# Mutating a nanobody at its interface with a YokE-like PH domain

The starting design is a 125-residue nanobody that sits mainly against a helix near the C-terminus of its target, a YokE-like PH domain-containing protein from Clostridium. Structures and outcomes alike are computed, with effects on binding inferred from how the interfaces of modelled complexes score.

Target: MSKFYNEAIKKLDYDERPLCYLKCSLLTFVCRRGYRPGILIATNKRVFFYELNLGFWHTESFLYEDISSIEEREGILRKSIVMNVNGEEVKICNIISGDVQRFMAIAKDNIKVGRV

Starting nanobody: QVQLVETGGGLVQTGGSLRLSCKASGRTESLLAMGWFRQAPGKERDFVAKIYTFVDYATYADSVKGRFTISRDNASNMVYLLMNNLKPEDTAVYYCAALSFNSDGGFDASSIDYWGQGTQVTVSS

A model of the two together, with the target as the first chain:
């Protein structure tokens, strides 16, 4: 996934470092029609989502300070991840590639250690 | 299971330099990060620096930024802390620390999975 990932990291801030990624789908609970496929990147600043959409792109940012919990859950075919961001549930599912264990560990590290 | 062994502590004058080394052995592939904490007398163990095992990214406590450099050698499972421009306030026991991928927390003293024995660093004025 080097080209799509490369486009995603171009959207990061100049002093922002990508630490790991997942190729996955993102779902907020209110929209059951659509898992939005894309690249989810854990950086030194945030969890960043670069949505793959035909004809254009969309990004979402989840600052570590706004994430109150992150948990792995058993899915039917694969693991899923649930984040609580400002009281709202964000589900990460359909994980096609990337290391889930590494992503979880980095996110937990930055949620706990990165807070002031 | 992982074992950590530190070397390189000692006595140095203000403005001097030391390099600490930490050798990791055992199941080191299970580690997310390695790094250093320090404990001055009567104080808690404070974070100094960490480096991830899978990406070349390090973070530092504000008090040591620009003076200390953490590095690693994956082939030898070594982590180093180069301490430059040492101050009396840097006097402490320095502990190598490692955090596994399976930990429930981050790189903080309460969540660290493996500790070294500690090595004394004393900076004389």
């Amino acid at each position: 996934m080097s080209k799509f990932y490369n486009e995603a990291i171009k959207k990061l801030d100049y002093d922002e470092r990508p630490l790991c990624y997942l190729k996955c789908s993102l779902l907020t609970f209110v929209c059951r029609r659509g898992y939005r496929p894309g690249i989810l990147i854990a950086t030194n600043k945030r969890v960043f989502f670069y949505e793959l959409n035909l004809g254009f792109w969309h990004t979402e940012s989840f600052l570590y300070e706004d994430i109150s919990s992150i948990e792995e859950r058993e899915g039917i075919l694969r693991k899923s991840i649930v984040m609580n961001v400002n009281g709202e549930e964000v589900k990460i599912c359909n994980i096609i590639s990337g290391d889930v264990q590494r992503f979880m560990a980095i996110a937990k590290d930055n949620i706990k250690v990165g807070r002031v | 299971q992982v074992q950590l062994v530190e070397t390189g502590g000692g006595l140095v004058q203000t403005g001097g330099s030391l390099r600490l080394s930490c050798k990791a052995s055992g199941r080191t592939e299970s580690l997310l990060a390695m790094g250093w904490f320090r404990q001055a007398p009567g104080k808690e163990r404070d974070f100094v620096a960490k480096i991830y095992t899978f990406v070349d990214y390090a973070t530092y406590a504000d008090s040591v930024k620009g003076r200390f450099t953490i590095s690693r050698d994956n082939a030898s499972n070594m982590v180093y802390l180069l301490m430059n421009n040492l101050k009396p306030e840097d006097t402490a026991v320095y502990y190598c620390a490692a955090l596994s991928f399976n930990s429930d927390g981050g790189f903080d003293a309460s969540s660290i999975d493996y500790w070294g024995q500690g090595t004394q660093v004393t900076v004389s004025s």

Numbering is sequential along each chain and follows no antibody scheme. In CDR2, K50 forms a salt bridge with target D109, Y52 hydrogen-bonds to target D109 and N110, and F54 rests on target R102 and I106. Beside the helix, binder D56 and Y57 meet the patch formed by target R17, L19 and N44. From CDR3, F101 and N102 engage the helix around target Q101, and the F107 backbone bonds to target D109. L32 of CDR1 lies against target A105.

Each round compares one mutation with the parent, the best design up to that point.

## Round 1: G106Y

G106Y, in CDR3, is predicted to bind more weakly than the parent. The glycine only grazes target K108, D109, K112 and V113, whereas the tyrosine lies against D109 and K112. Closer contact brings no benefit, perhaps because a rigid ring suits this charged surface poorly.

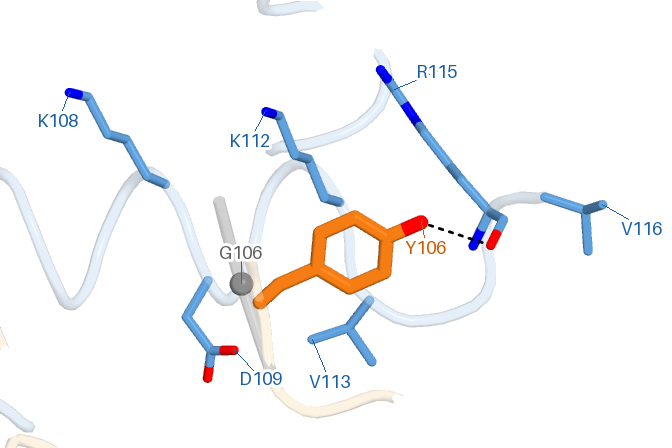
G106Y beside target K108, D109, K112 and V113, with the old side chain in gray, the new one in orange and target residues in blue. Dashes in these pictures mark polar contacts in a single prediction; the description keeps to bonds found in a majority of the models.

## Round 2: Y52Q

Y52Q, in CDR2, is far inferior by the score. The tyrosine hydrogen-bonds to target D109 and N110, but the glutamine variant cannot be placed on the target with confidence. Glutamine can also form hydrogen bonds, so the missing ingredient may be the reach and surface of the ring.

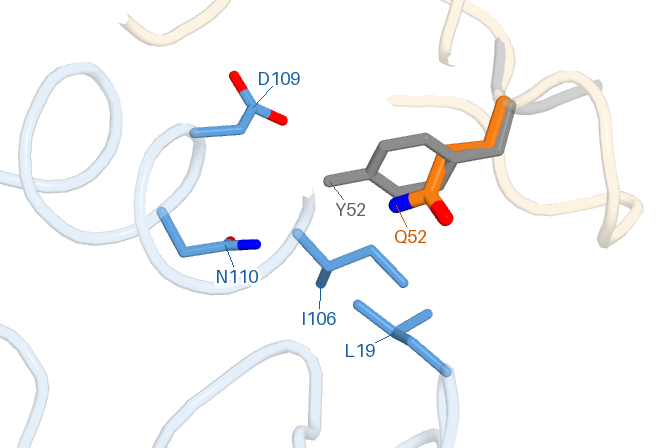
Y52Q overlaid on the parent's pose, with target L19, I106, D109 and N110.

## Round 3: S111N

With S111N, predicted binding is essentially unchanged. Neither serine nor asparagine keeps a consistent contact with the target from this CDR3 position, and the parent stays.

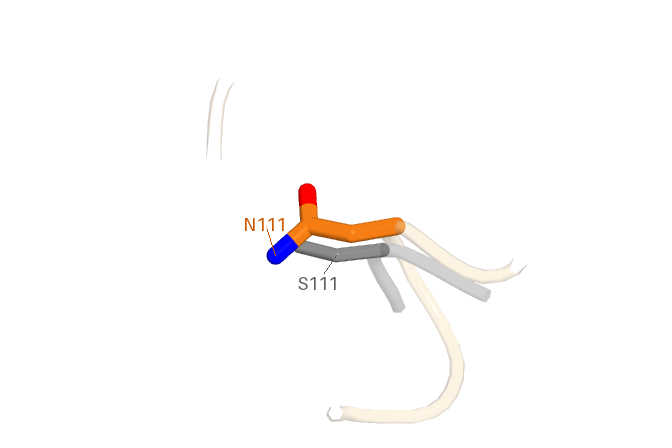
S111N, with no target residue near enough to draw.

## Round 4: F101Y

F101Y is computed to be favorable and is carried forward. In CDR3, the phenylalanine lies across target Q101, R102 and A105. Tyrosine gives up the A105 contact but stays on Q101 and R102, and adds a hydrogen bond to R102. A hydroxyl on the ring plausibly suits this polar stretch of helix.

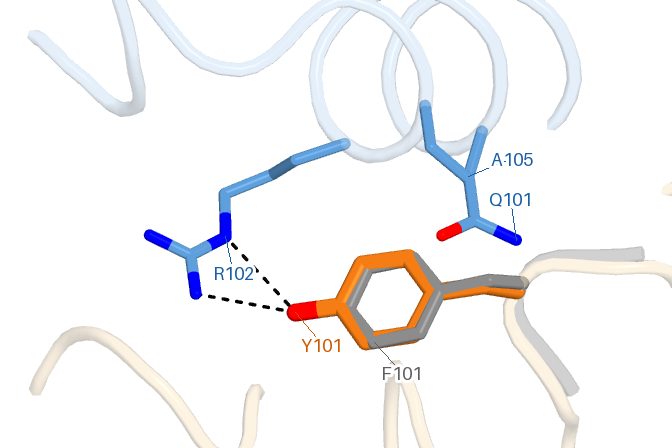
F101Y with target Q101, R102 and A105.

## Round 5: G106E

G106E is expected to hurt severely. The glycine brushes target K108, D109 and K112, while the glutamate leaves the complex without a reliable pose. The lysines might seem to invite an acid, but repulsion from target D109, an anchor for several binder residues, may outweigh them.

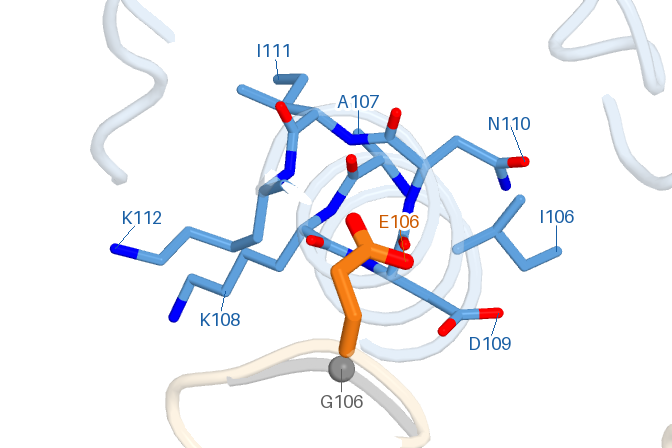
G106E superimposed on the parent's pose, with target residues I106 through K112.

## Round 6: F107Y

F107Y scores about level with the parent and is not kept. Both residues hydrogen-bond to target D109 through the CDR3 backbone, an interaction that should depend little on a hydroxyl at the far end of the ring.

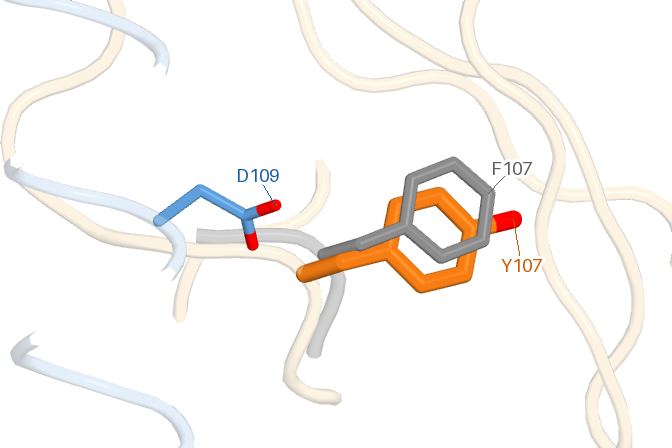
F107Y with target D109.

## Round 7: Y57K

The Y57K variant is predicted to bind much worse. This CDR2 tyrosine covers target R17, L19 and N44 and hydrogen-bonds to N44. Lysine still touches L19 and N44 but loses that bond and the R17 contact. A thin, flexible chain probably covers the patch poorly, and its positive charge may be unwelcome near an arginine.

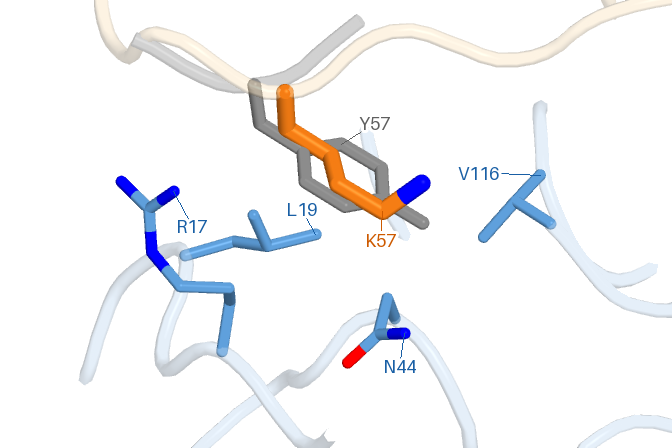
Y57K with target R17, L19, N44 and V116.

## Round 8: S103V

S103V, in CDR3, makes no appreciable computed difference, so the parent stands. Serine and valine both merely skim target K108. Binder D104 gains a salt bridge with K108 while binder N102 loses its hydrogen bond to target Q101, changes that may offset each other.

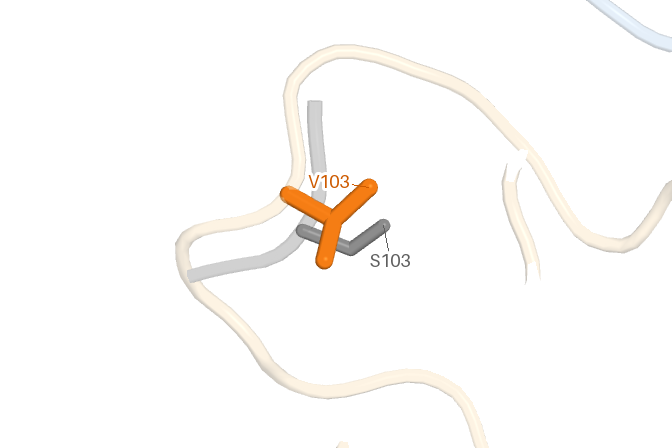
S103V, with no target residue within drawing range.

## Round 9: Y57P

Y57P is computed to be strongly unfavorable. Proline keeps contact with target R17 and L19 but no longer reaches N44. Binder Y52 and V55 gain contacts with target I106 and L19, respectively, and binder N102 loses its bond to target Q101. Like lysine, proline lacks the broad aromatic face that seems to span this patch, and it may also distort the loop.

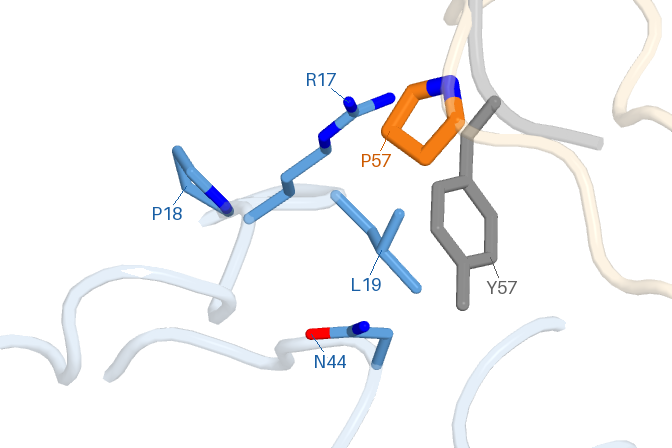
Y57P with target R17, P18, L19 and N44.

## Round 10: G106K

For G106K, the prediction roughly matches the parent's, and glycine is retained. Where glycine makes only glancing contact, lysine leans on target D109 and hydrogen-bonds to the backbone of D109 and I111. Binder D104 also gains a salt bridge with target K108. A flexible, positive side chain appears to fit here better than a ring or an acid, though the contacts do not explain why its extra bonds yield no gain.

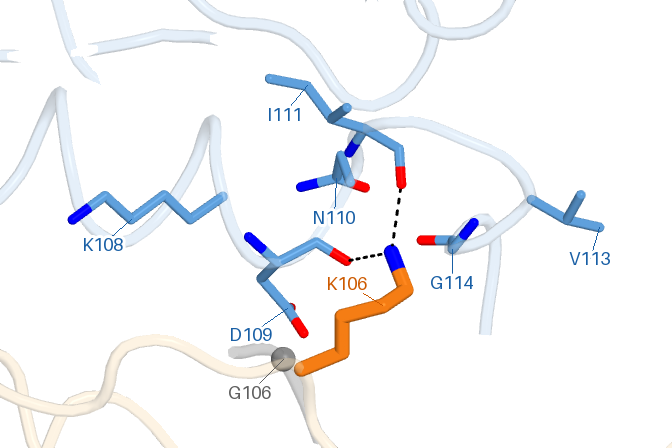
G106K with target K108, D109, N110, I111, V113 and G114.

## Round 11: Y52S

Y52S is predicted to bind far more weakly. In the current parent, the tyrosine touches target L19 as well as bonding to D109 and N110. With serine, no dependable pose emerges, suggesting that a hydroxyl on so short a side chain cannot stand in for the ring.

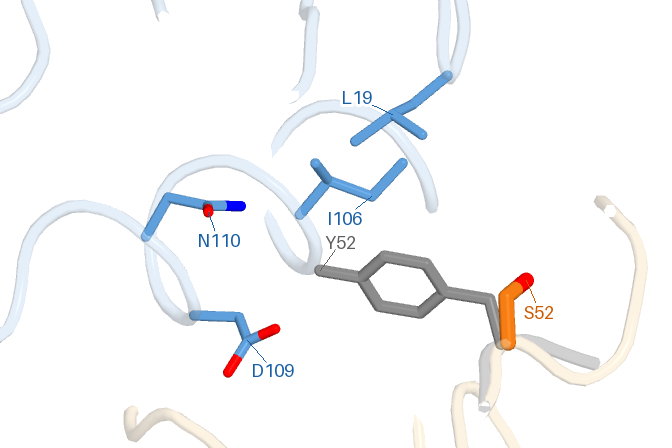
Y52S laid over the parent's pose, with target L19, I106, D109 and N110.

## Round 12: Y52L

Y52L is expected to hurt badly. The leucine variant also has an uncertain pose, so nothing can be identified that replaces the tyrosine's contacts with target L19, D109 and N110. Hydrophobicity alone appears insufficient at this position.

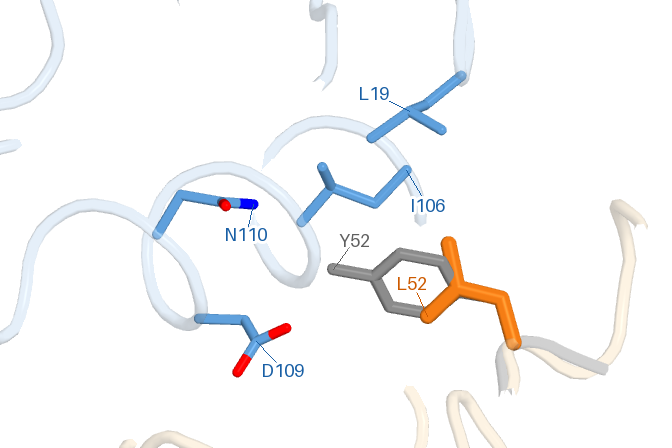
Y52L placed in the parent's pose, with target L19, I106, D109 and N110.

## Round 13: Y52W

Y52W is superior by the score and becomes the parent. Tryptophan trades the tyrosine's hydrogen bonds and its contact with target L19 for packing along the helix at A105, I106 and D109. Considered alongside glutamine, serine and leucine, this suggests that a large aromatic surface matters more than those particular bonds.

The surrounding contacts shift too. Binder L32 moves from target A105 to R102, and binder V55 meets target L19. Binder Y101 stops packing against target R102 and hydrogen-bonds to target D99, while binder Y57 loses its bond to target N44.

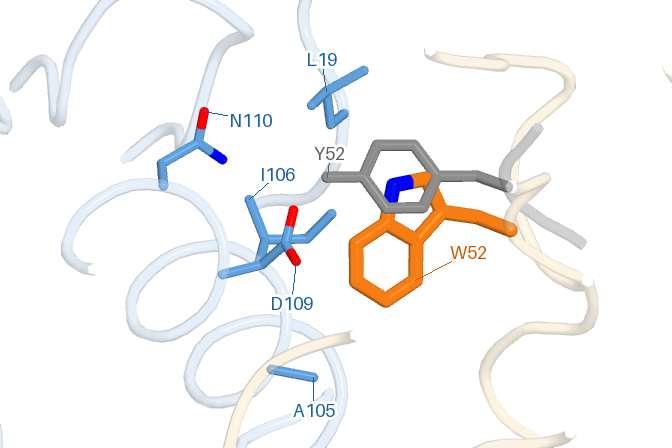
Y52W with target L19, A105, I106, D109 and N110.

## Round 14: L32A

L32A, in CDR1, is predicted to bind more tightly and is adopted. Leucine rests on target R102, whereas alanine only just reaches target A105. Binder Y101 settles back against R102 and leaves target D99, and binder D104 loses a backbone hydrogen bond to target K108. Binder T59 and the framework residue F47 both gain contact with target R115. The smaller side chain may relieve crowding and let the nanobody seat itself better.

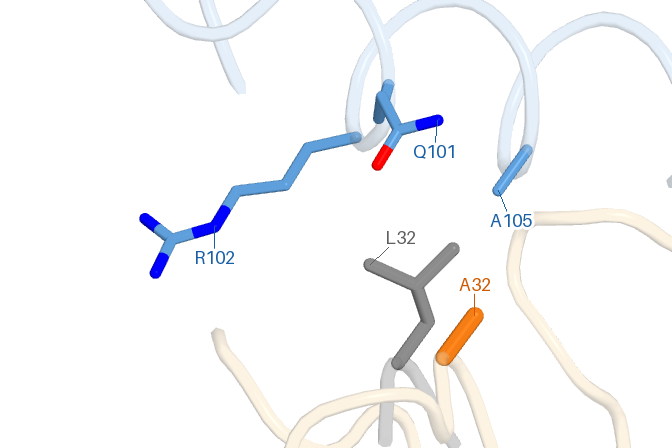
L32A with target Q101, R102 and A105.

## Round 15: S103R

S103R is computed to be about neutral and is not retained. Serine and arginine make the same backbone hydrogen bond to target K108, so the side chain probably matters little. A new salt bridge between binder D104 and target K112 brings no clear advantage.

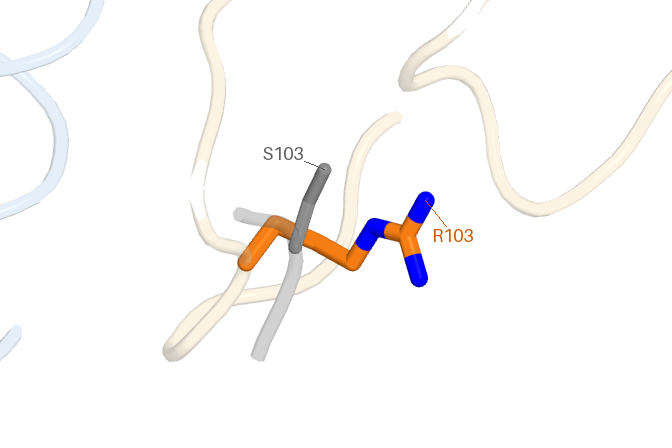
S103R, with no target residue close enough to show.

## The final design

The best design combines F101Y, Y52W and L32A. It is far superior to the starting nanobody by the score, and its interface is modelled with confidence.

Final nanobody: QVQLVETGGGLVQTGGSLRLSCKASGRTESLAAMGWFRQAPGKERDFVAKIWTFVDYATYADSVKGRFTISRDNASNMVYLLMNNLKPEDTAVYYCAALSYNSDGGFDASSIDYWGQGTQVTVSS

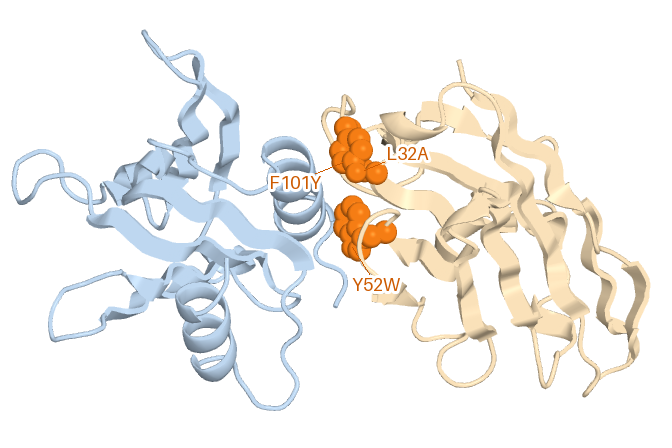
The final complex, with the target in pale blue, the binder in pale orange and the side chains that differ from the start as orange spheres.

## What the target wants from a binder

The predictions favor aromatic side chains along the target helix: tryptophan at binder position 52 over target A105, I106 and D109, and tyrosine at binder 101 over target Q101, R102 and A105. A tyrosine at binder 57 covers target R17, L19 and N44, and alanine is preferred to leucine at binder 32, at least alongside W52.

Target D109 remains a polar anchor, held by a salt bridge from binder K50 and by the F107 backbone. Binder F54 lies on target R102 and I106, and binder F47 and T59 meet target R115, although these residues and K50 are never varied. The substitutions tried at binder 103, 107 and 111 matter little, and added salt bridges from binder D104 come with no clear gain.

The predictions argue against non-aromatic replacements at binder 52 and 57, and against tyrosine or especially glutamate at binder 106, where glycine serves as well as lysine.